Interviewer: A phenylalanine stands out at this site, an aromatic ring among leucines near the start of the target, a DUF4806 domain-containing protein from Lasiini.

The target reads: MIIINLCRLNRFLLPHEKIIIRPADLPALPLTTEEELEKFEKYLSKDDNAGATICYMSQIIGPKDNIKEATYKILRKLISNTLAADFTLKGGKNLSKKCFEKLMLYEVVQGAILEKRSETEVPEIDAATSLWLKQALWRRQDDGSLGKRIKK

The starting design, a 94-residue helical minibinder, reads: SEEKKLIRIQKSIVTHAIRQLKSEKDRERFLWLIDLLEAALEADSLEEAQLQVAKALVAAEEIAKKGRKLTPEEREEVDREARRIVAEEIARNS

A model of the two together, with the target as the first chain:
Amino acid sequence: MIIINLCRLNRFLLPHEKIIIRPADLPALPLTTEEELEKFEKYLSKDDNAGATICYMSQIIGPKDNIKEATYKILRKLISNTLAADFTLKGGKNLSKKCFEKLMLYEVVQGAILEKRSETEVPEIDAATSLWLKQALWRRQDDGSLGKRIKK
Amino acid sequence: SEEKKLIRIQKSIVTHAIRQLKSEKDRERFLWLIDLLEAALEADSLEEAQLQVAKALVAAEEIAKKGRKLTPEEREEVDREARRIVAEEIARNS
Repeated sequence: MIIINLCRLNRFLLPHEKIIIRPADLPALPLTTEEELEKFEKYLSKDDNAGATICYMSQIIGPKDNIKEATYKILRKLISNTLAADFTLKGGKNLSKKCFEKLMLYEVVQGAILEKRSETEVPEIDAATSLWLKQALWRRQDDGSLGKRIKK
Repeated sequence: SEEKKLIRIQKSIVTHAIRQLKSEKDRERFLWLIDLLEAALEADSLEEAQLQVAKALVAAEEIAKKGRKLTPEEREEVDREARRIVAEEIARNS
């Protein structure tokens, strides 16, 4: 099976390293609400907007980052712990959790990492994302965004 | 599908990269790549999607080498080379 290598195609279009400027109409990040997410998904539905966001996010990745570190850096920039807690990668049973992998936002995560890497690393990106989403409640407790289940 | 997501990601990056080129002449050289990646997304089979992706890769390299828009004859050469690449890949994996 032939798998396109994103880096090979990009070399012919982006031959020189440039500082990538934040897109002018990029919404405030991280996303904190479902309404912000829906707006961003509409923004990302246009190829130029998605491509601009991917390239902008790819700059966050350090040269020594492994896939897990790169994935976590991008996810933290894109989505708050509060909003992330509503998701799993594949979605929950009986619609208890929303499906993250179907979002255009997740294509930005994958694209930002793959912009300089091989498509064969997608399973590792998916595994890191799934773990990060599962840990969202624990991170939310640590940053003080929500208290424990005890009622006030 | 996973392959369609990767093609869509690549199309998004290519669209943005073309828009960042400074001149309309430069942008026009590469517009065919967007058409090829869209054809890959619309393909009815994995093999056809792979062919269109291979065409995009070969075309990008040739456009960059020549520094100009490809002629119809050169696009036919891209098609032949892409078909060769796909055929070799299928044979290697069989």

What kind of evidence do we have on mutations to this binder?

Designer: Every structure and binding effect we discuss is computed, not measured. Each round is built on and compared with the incumbent, the best design so far.

Interviewer: Do Ile9→Ser, Ala17→Trp and Gln50→Asp together favour binding or disfavour it?

Designer: They strongly disfavour it, by prediction. In helix 1, Ser9 only grazes target Glu107 and Gly111, where isoleucine packs, while Trp17 adds a hydrogen bond to target Leu13's backbone. In helix 3, position 50 trades a hydrogen bond to target Ile2's backbone for one to Asn5. Lost packing may matter, but no mutation is isolated. The start remains the incumbent.

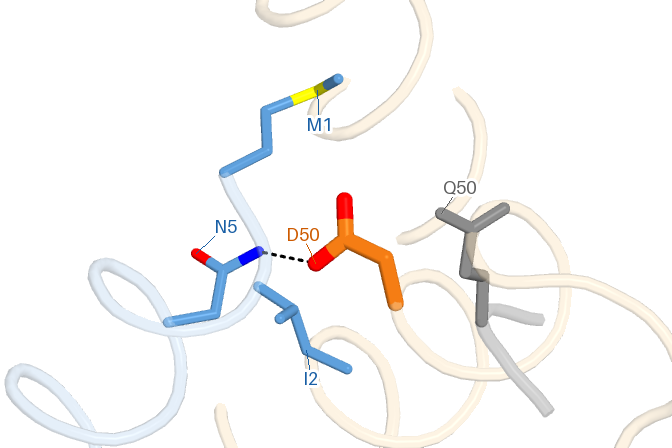
Gln50→Asp beside target Met1, Ile2 and Asn5, with the old side chain gray, the new one orange and target residues blue. Only one of the repeated predictions is pictured each time, with dashes for its possible hydrogen bonds; the discussion ignores those that don't recur across predictions.

Interviewer: Does Glu2→Asp improve binding, or is it a liability?

Designer: Neither; it's predicted to be neutral. Glu2, at the start of helix 1, lies near the similarly negative target Asp126. The shorter aspartate makes no lasting contact, and any relief from repulsion seems negligible. Glu2 stays.

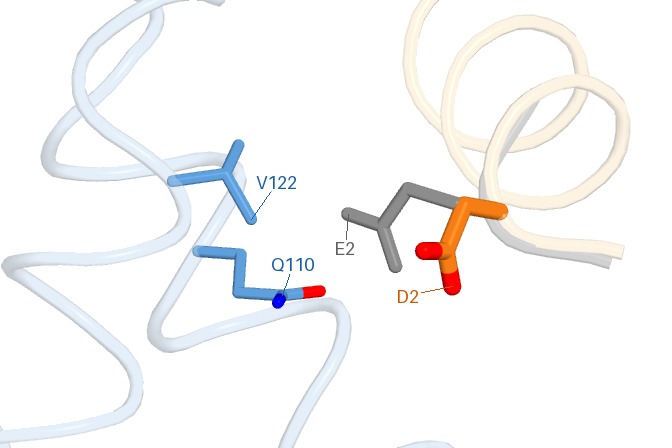
Glu2→Asp with target Gln110 and Val122.

Interviewer: Characterise the effect of Ser12→Leu.

Designer: Neutral: predicted binding is about the same. Serine, in helix 1, hydrogen-bonds to target Asp47 and touches Ala50. Leucine gives up that bond but reaches target Ile54. Binder Lys11 loses its salt bridge to target Asp47, while binder Glu61 gains one to target Arg8. These changes may cancel, and the incumbent stands.

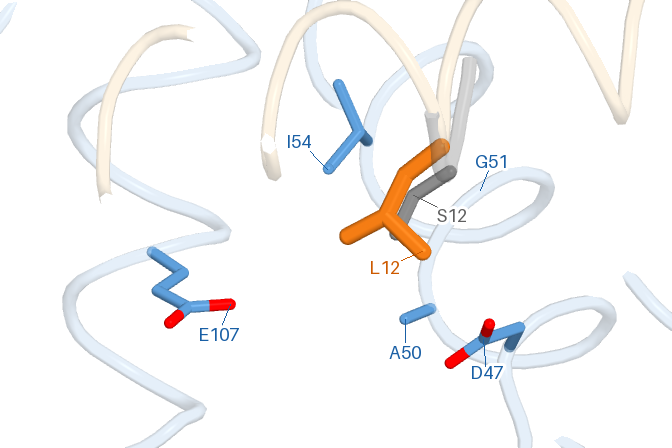
Ser12→Leu with target Asp47, Ala50 and Ile54.

Interviewer: Against the incumbent, does the Ser12→Pro version bind better?

Designer: No, predicted binding declines. Proline still rests against target Asp47 and Ala50, but without the hydrogen bond. Leucine loses that bond harmlessly, so the likelier cause is strain in helix 1, since proline lacks the backbone hydrogen that helices rely on.

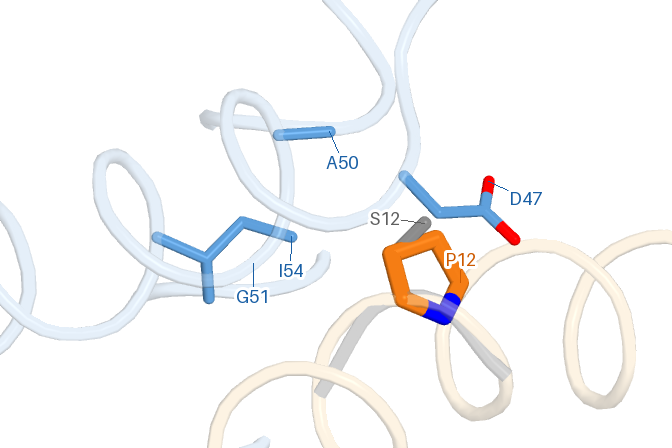
Ser12→Pro with target Asp47, Ala50 and Gly51.

Interviewer: Does Phe30→Tyr favour binding or disfavour it?

Designer: Neither, the prediction suggests. Either ring in helix 2 lies against target Leu13, and the added hydroxyl finds no partner on the target. Phe30 stays.

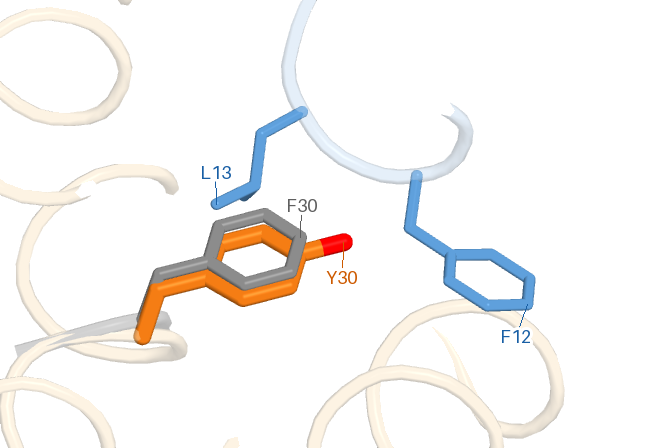
Phe30→Tyr with target Phe12 and Leu13.

Interviewer: Is the combination of Ile9→Leu, Lys11→Glu and Glu89→Lys an improvement or a liability?

Designer: It's a large predicted liability. The variant has no reliable placement on the target, so its contacts are unknown. In the incumbent, Ile9 meets target Glu107 and Gly111, Lys11 pairs with target Asp47, and Glu89 in helix 4 touches target Ile2. Turning that salt bridge into a repulsion is a plausible cause, though unproven.

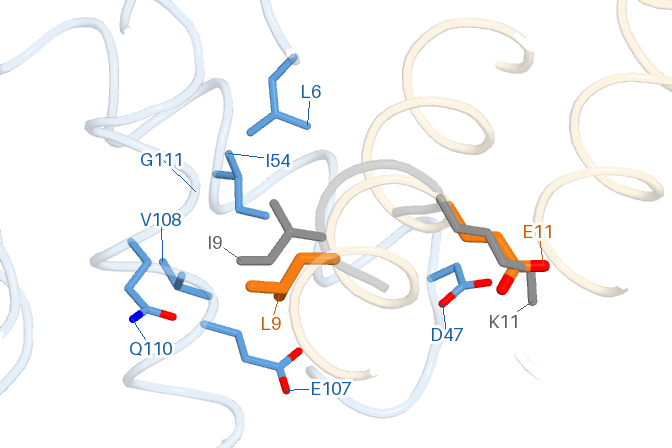
Ile9→Leu and Lys11→Glu laid onto the earlier design's pose, with target Asp47, Glu107 and Gly111.

Interviewer: How would you characterise Phe30→Leu, Leu33→Phe and Leu57→Asp?

Designer: Unfavourable: modelled binding suffers. Both helix 2 positions keep contact with target Leu13. In helix 3, however, Leu57 packs against target Arg8 and Leu9, whereas aspartate merely brushes Leu6 and Leu9 there. A charge probably suits that oily patch poorly, although the other mutations may contribute.

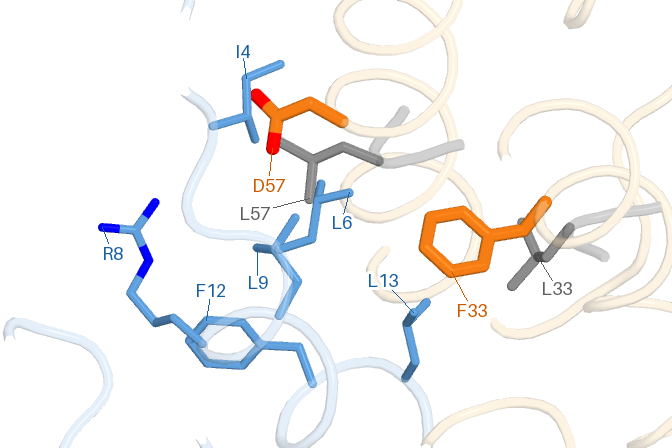
Leu57→Asp and Leu33→Phe with target Leu6, Arg8, Leu9 and Leu13.

Interviewer: Does binding improve with Glu2→Tyr, Ser12→Asp and Ala60→Arg?

Designer: No, it's predicted to decline. Tyr2 gains a hydrogen bond to target Glu121, and Arg60 in helix 3 reaches target Leu9 as well as Phe12. But Asp12 loses serine's hydrogen bond and sits near negative target Glu107, and the salt bridges from binder Arg8 and Lys11 disappear. The electrostatic cost may outweigh the gains.

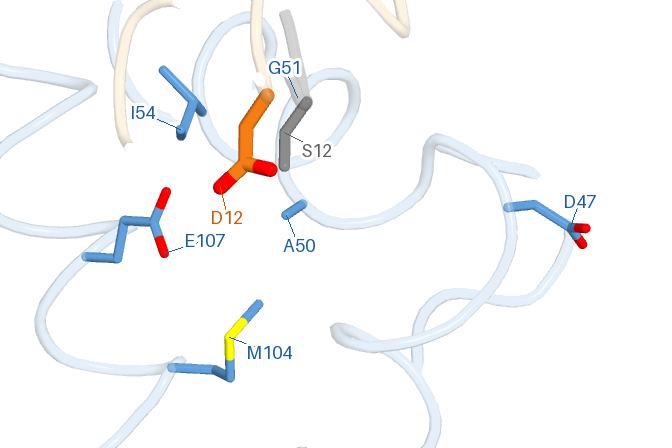
Ser12→Asp with target Asp47, Ala50 and Glu107.

Interviewer: Does Lys5→Arg favour binding or disfavour it?

Designer: It favours predicted binding, and this becomes the incumbent. Lysine, in helix 1, hydrogen-bonds to the backbone of target Glu101. Arginine forms a salt bridge with that residue and lies against target Tyr106 and Glu107. Its broad, flat charged group seems to suit this acidic patch, even though binder Ser12 loses its hydrogen bond.

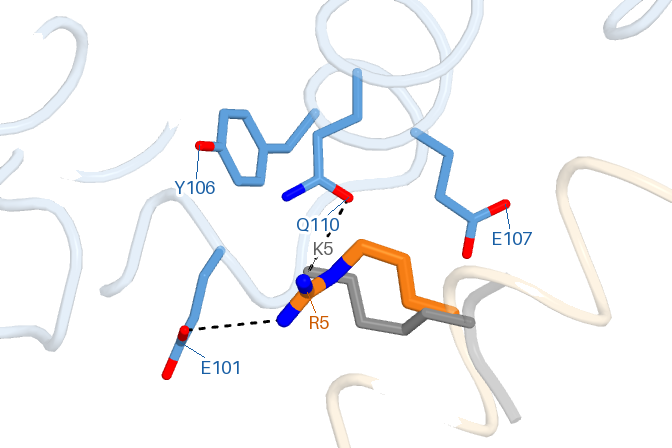
Lys5→Arg with target Glu101, Tyr106, Glu107 and Gln110.

Interviewer: Do Thr15→Val, Ala64→Ile and Glu89→Arg help, or are they a liability?

Designer: Neither; they're computed to be neutral and aren't kept. Val15 in helix 1 covers target Asp47 and Asp48, as the similarly shaped threonine does. Ile64 in helix 3 stays on target Phe12, and position 89 shifts from target Met1 to Ile3. The packing is largely like for like.

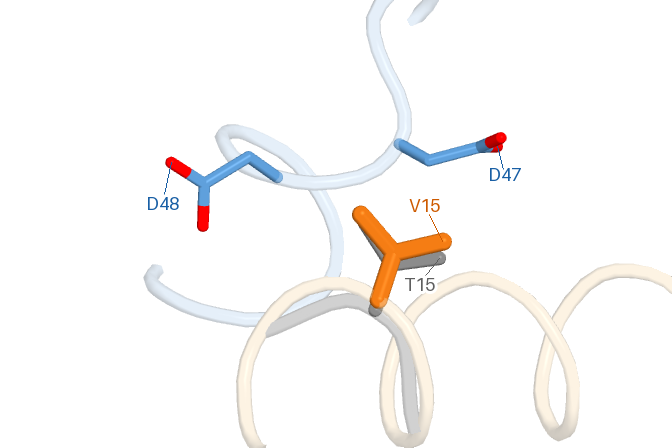
Thr15→Val with target Asp47 and Asp48.

Interviewer: Characterise the round with Ser12→Asp, His16→Ser and Ala60→Ile.

Designer: Very unfavourable: predicted binding suffers badly. Asp12 again approaches target Glu107. In helix 1, Ser16 loses histidine's hydrogen bond to target Asp48 and bonds to Ala52's backbone instead, with less packing. Ile60 adds contact with target Leu9 and Leu13. Repulsion and the smaller residue at 16 are both suspects.

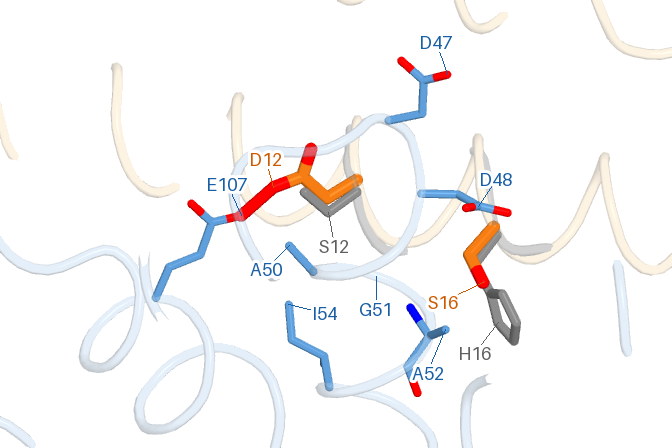
His16→Ser and Ser12→Asp with target Asp48, Gly51, Ala52 and Glu107.

Interviewer: Does the His16→Arg version bind better than the incumbent?

Designer: No, predicted binding falls steeply. Histidine bonds to target Asp48 and lies over Gly51 and Ala52, but with arginine no trustworthy bound arrangement emerges. Contacts therefore can't explain the result. Perhaps this surface suits a ring better than a long, flexible cation, despite the nearby acid.

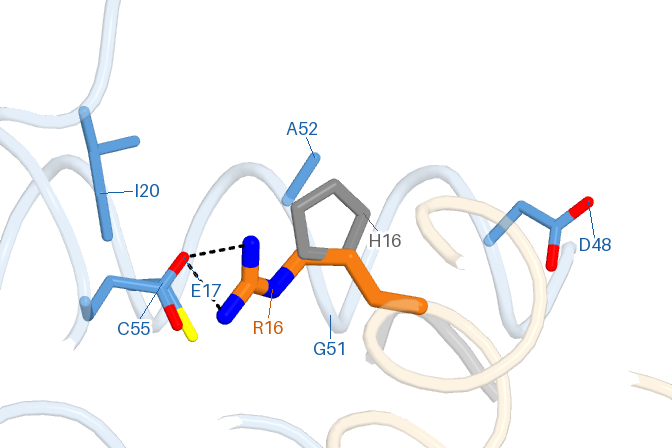
His16→Arg with target Asp48, Gly51 and Ala52.

Interviewer: Do Ser12→Ala, His16→Trp and Leu46→Glu favour binding or disfavour it?

Designer: They favour it in the prediction, and all three join Arg5 in the incumbent. Trp16 gives up the bond to target Asp48 but extends beyond Gly51 and Ala52 to Leu14, Ile20 and Cys55. The small glycine and alanine presumably leave room for its broad ring. Ala12 keeps serine's packing on target Asp47 and Ala50, while Glu46 in helix 3 loses only a faint contact with target Met1.

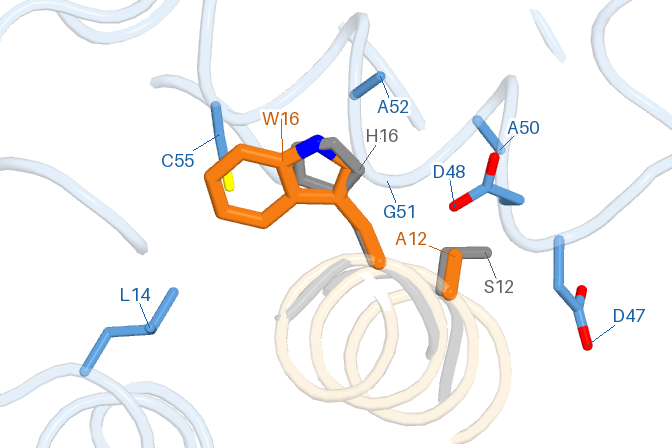
His16→Trp and Ser12→Ala with target Leu14, Asp47, Ala50, Gly51, Ala52 and Cys55.

Interviewer: Is Trp16→His alone an improvement or a liability?

Designer: It's a predicted liability. Histidine regains the hydrogen bond to target Asp48 but no longer reaches Leu14 or Ile20. This round isolates position 16, so tryptophan itself earns credit, probably because its wider nonpolar contact is worth more than that bond. Trp16 stays.

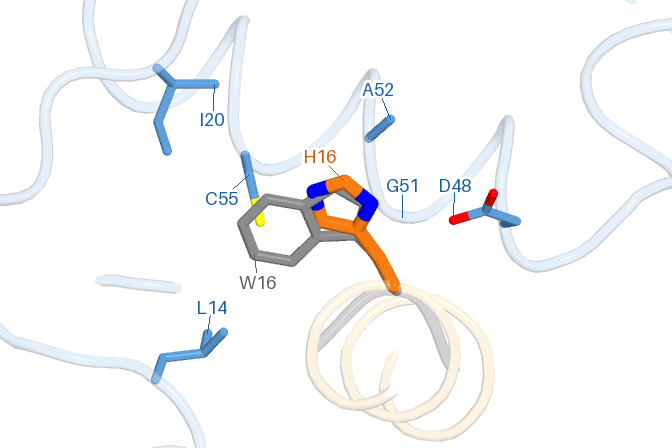
Trp16→His with target Leu14, Ile20, Asp48 and Cys55.

Interviewer: What is the effect of Arg5→Gln?

Designer: Unfavourable: computed binding suffers. In the incumbent, arginine pairs with target Glu101, packs against Glu107 and hydrogen-bonds to Gln110. The shorter, uncharged glutamine scarcely reaches any of them. Since lysine also trails arginine, both charge and shape appear to count. Arg5 stays.

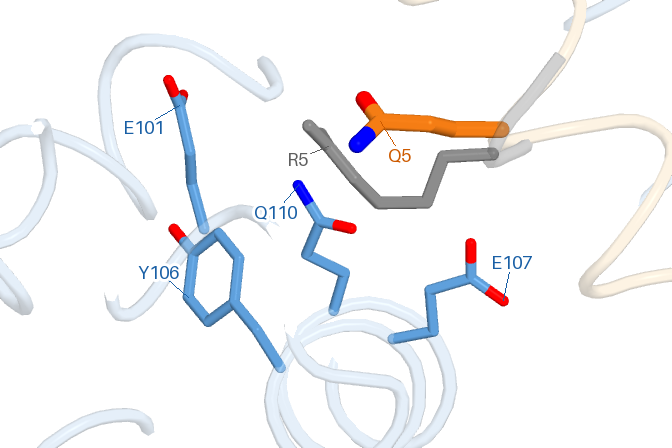
Arg5→Gln with target Glu101, Glu107 and Gln110.

Interviewer: Does binding improve with Ile13→Thr, Glu61→Arg and Ile85→Val?

Designer: No, predicted binding is on a par, so the incumbent stands. Thr13 in helix 1 keeps isoleucine's contacts with target Asn10, Ile54 and Cys55. Position 61 in helix 3 leans on target Phe12 with either charge. In helix 4, Val85 leaves target Ile2 and just skims Ile4.

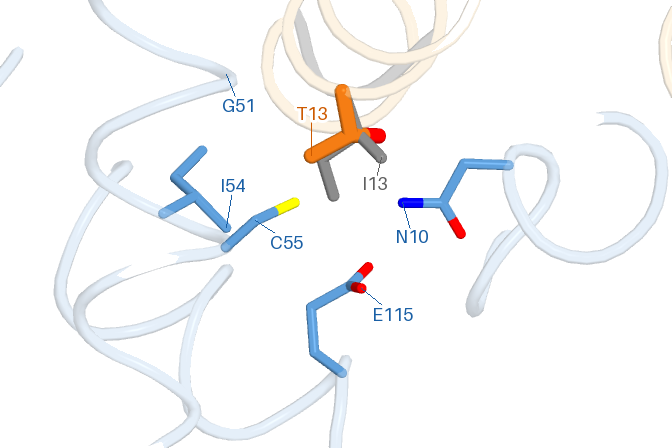
Ile13→Thr with target Asn10, Ile54 and Cys55.

Interviewer: Which design is best overall?

Designer: The one carrying Lys5→Arg, Ser12→Ala, His16→Trp and Leu46→Glu. It is predicted to bind far better than the start, with a confidently modelled interface.

It reads: SEEKRLIRIQKAIVTWAIRQLKSEKDRERFLWLIDLLEAALEADSEEEAQLQVAKALVAAEEIAKKGRKLTPEEREEVDREARRIVAEEIARNS

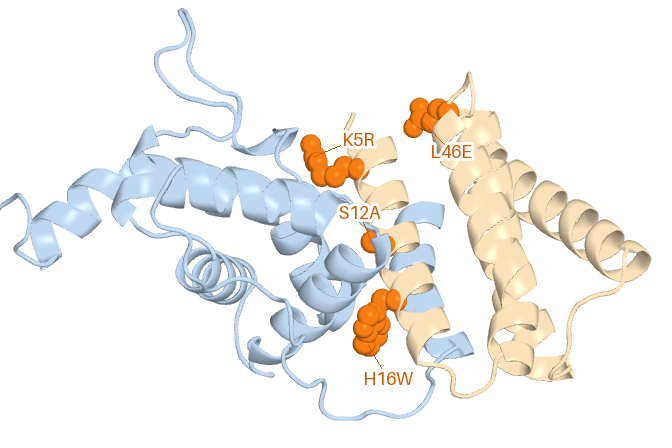
The final complex, with the target pale blue, the binder pale orange and side chains that differ from the start as orange spheres.

Interviewer: So what does this target want from a binder?

Designer: The predictions favour an interface led by helix 1, with the clearest evidence at two positions. One is arginine at 5, against the target's acidic Glu101 and Glu107. The other is tryptophan at 16, lying over target Gly51 and Ala52 and reaching Leu14 and Ile20.

Between them, the best design keeps Arg8 and Lys11 paired with target Glu107 and Asp47, and Ile9 against target Gly111, though none is tested alone. Position 12 accommodates serine, alanine or leucine. Helices 2 and 3 cover the target's nonpolar Leu9, Phe12 and Leu13, with some latitude at binder positions 30, 61 and 64.

The predictions disfavour proline at 12, arginine at 16 and glutamine at 5. More tentatively, since these come only in combinations, they argue against serine at 9 or 16 and against acidic side chains at 11, 12 or 57.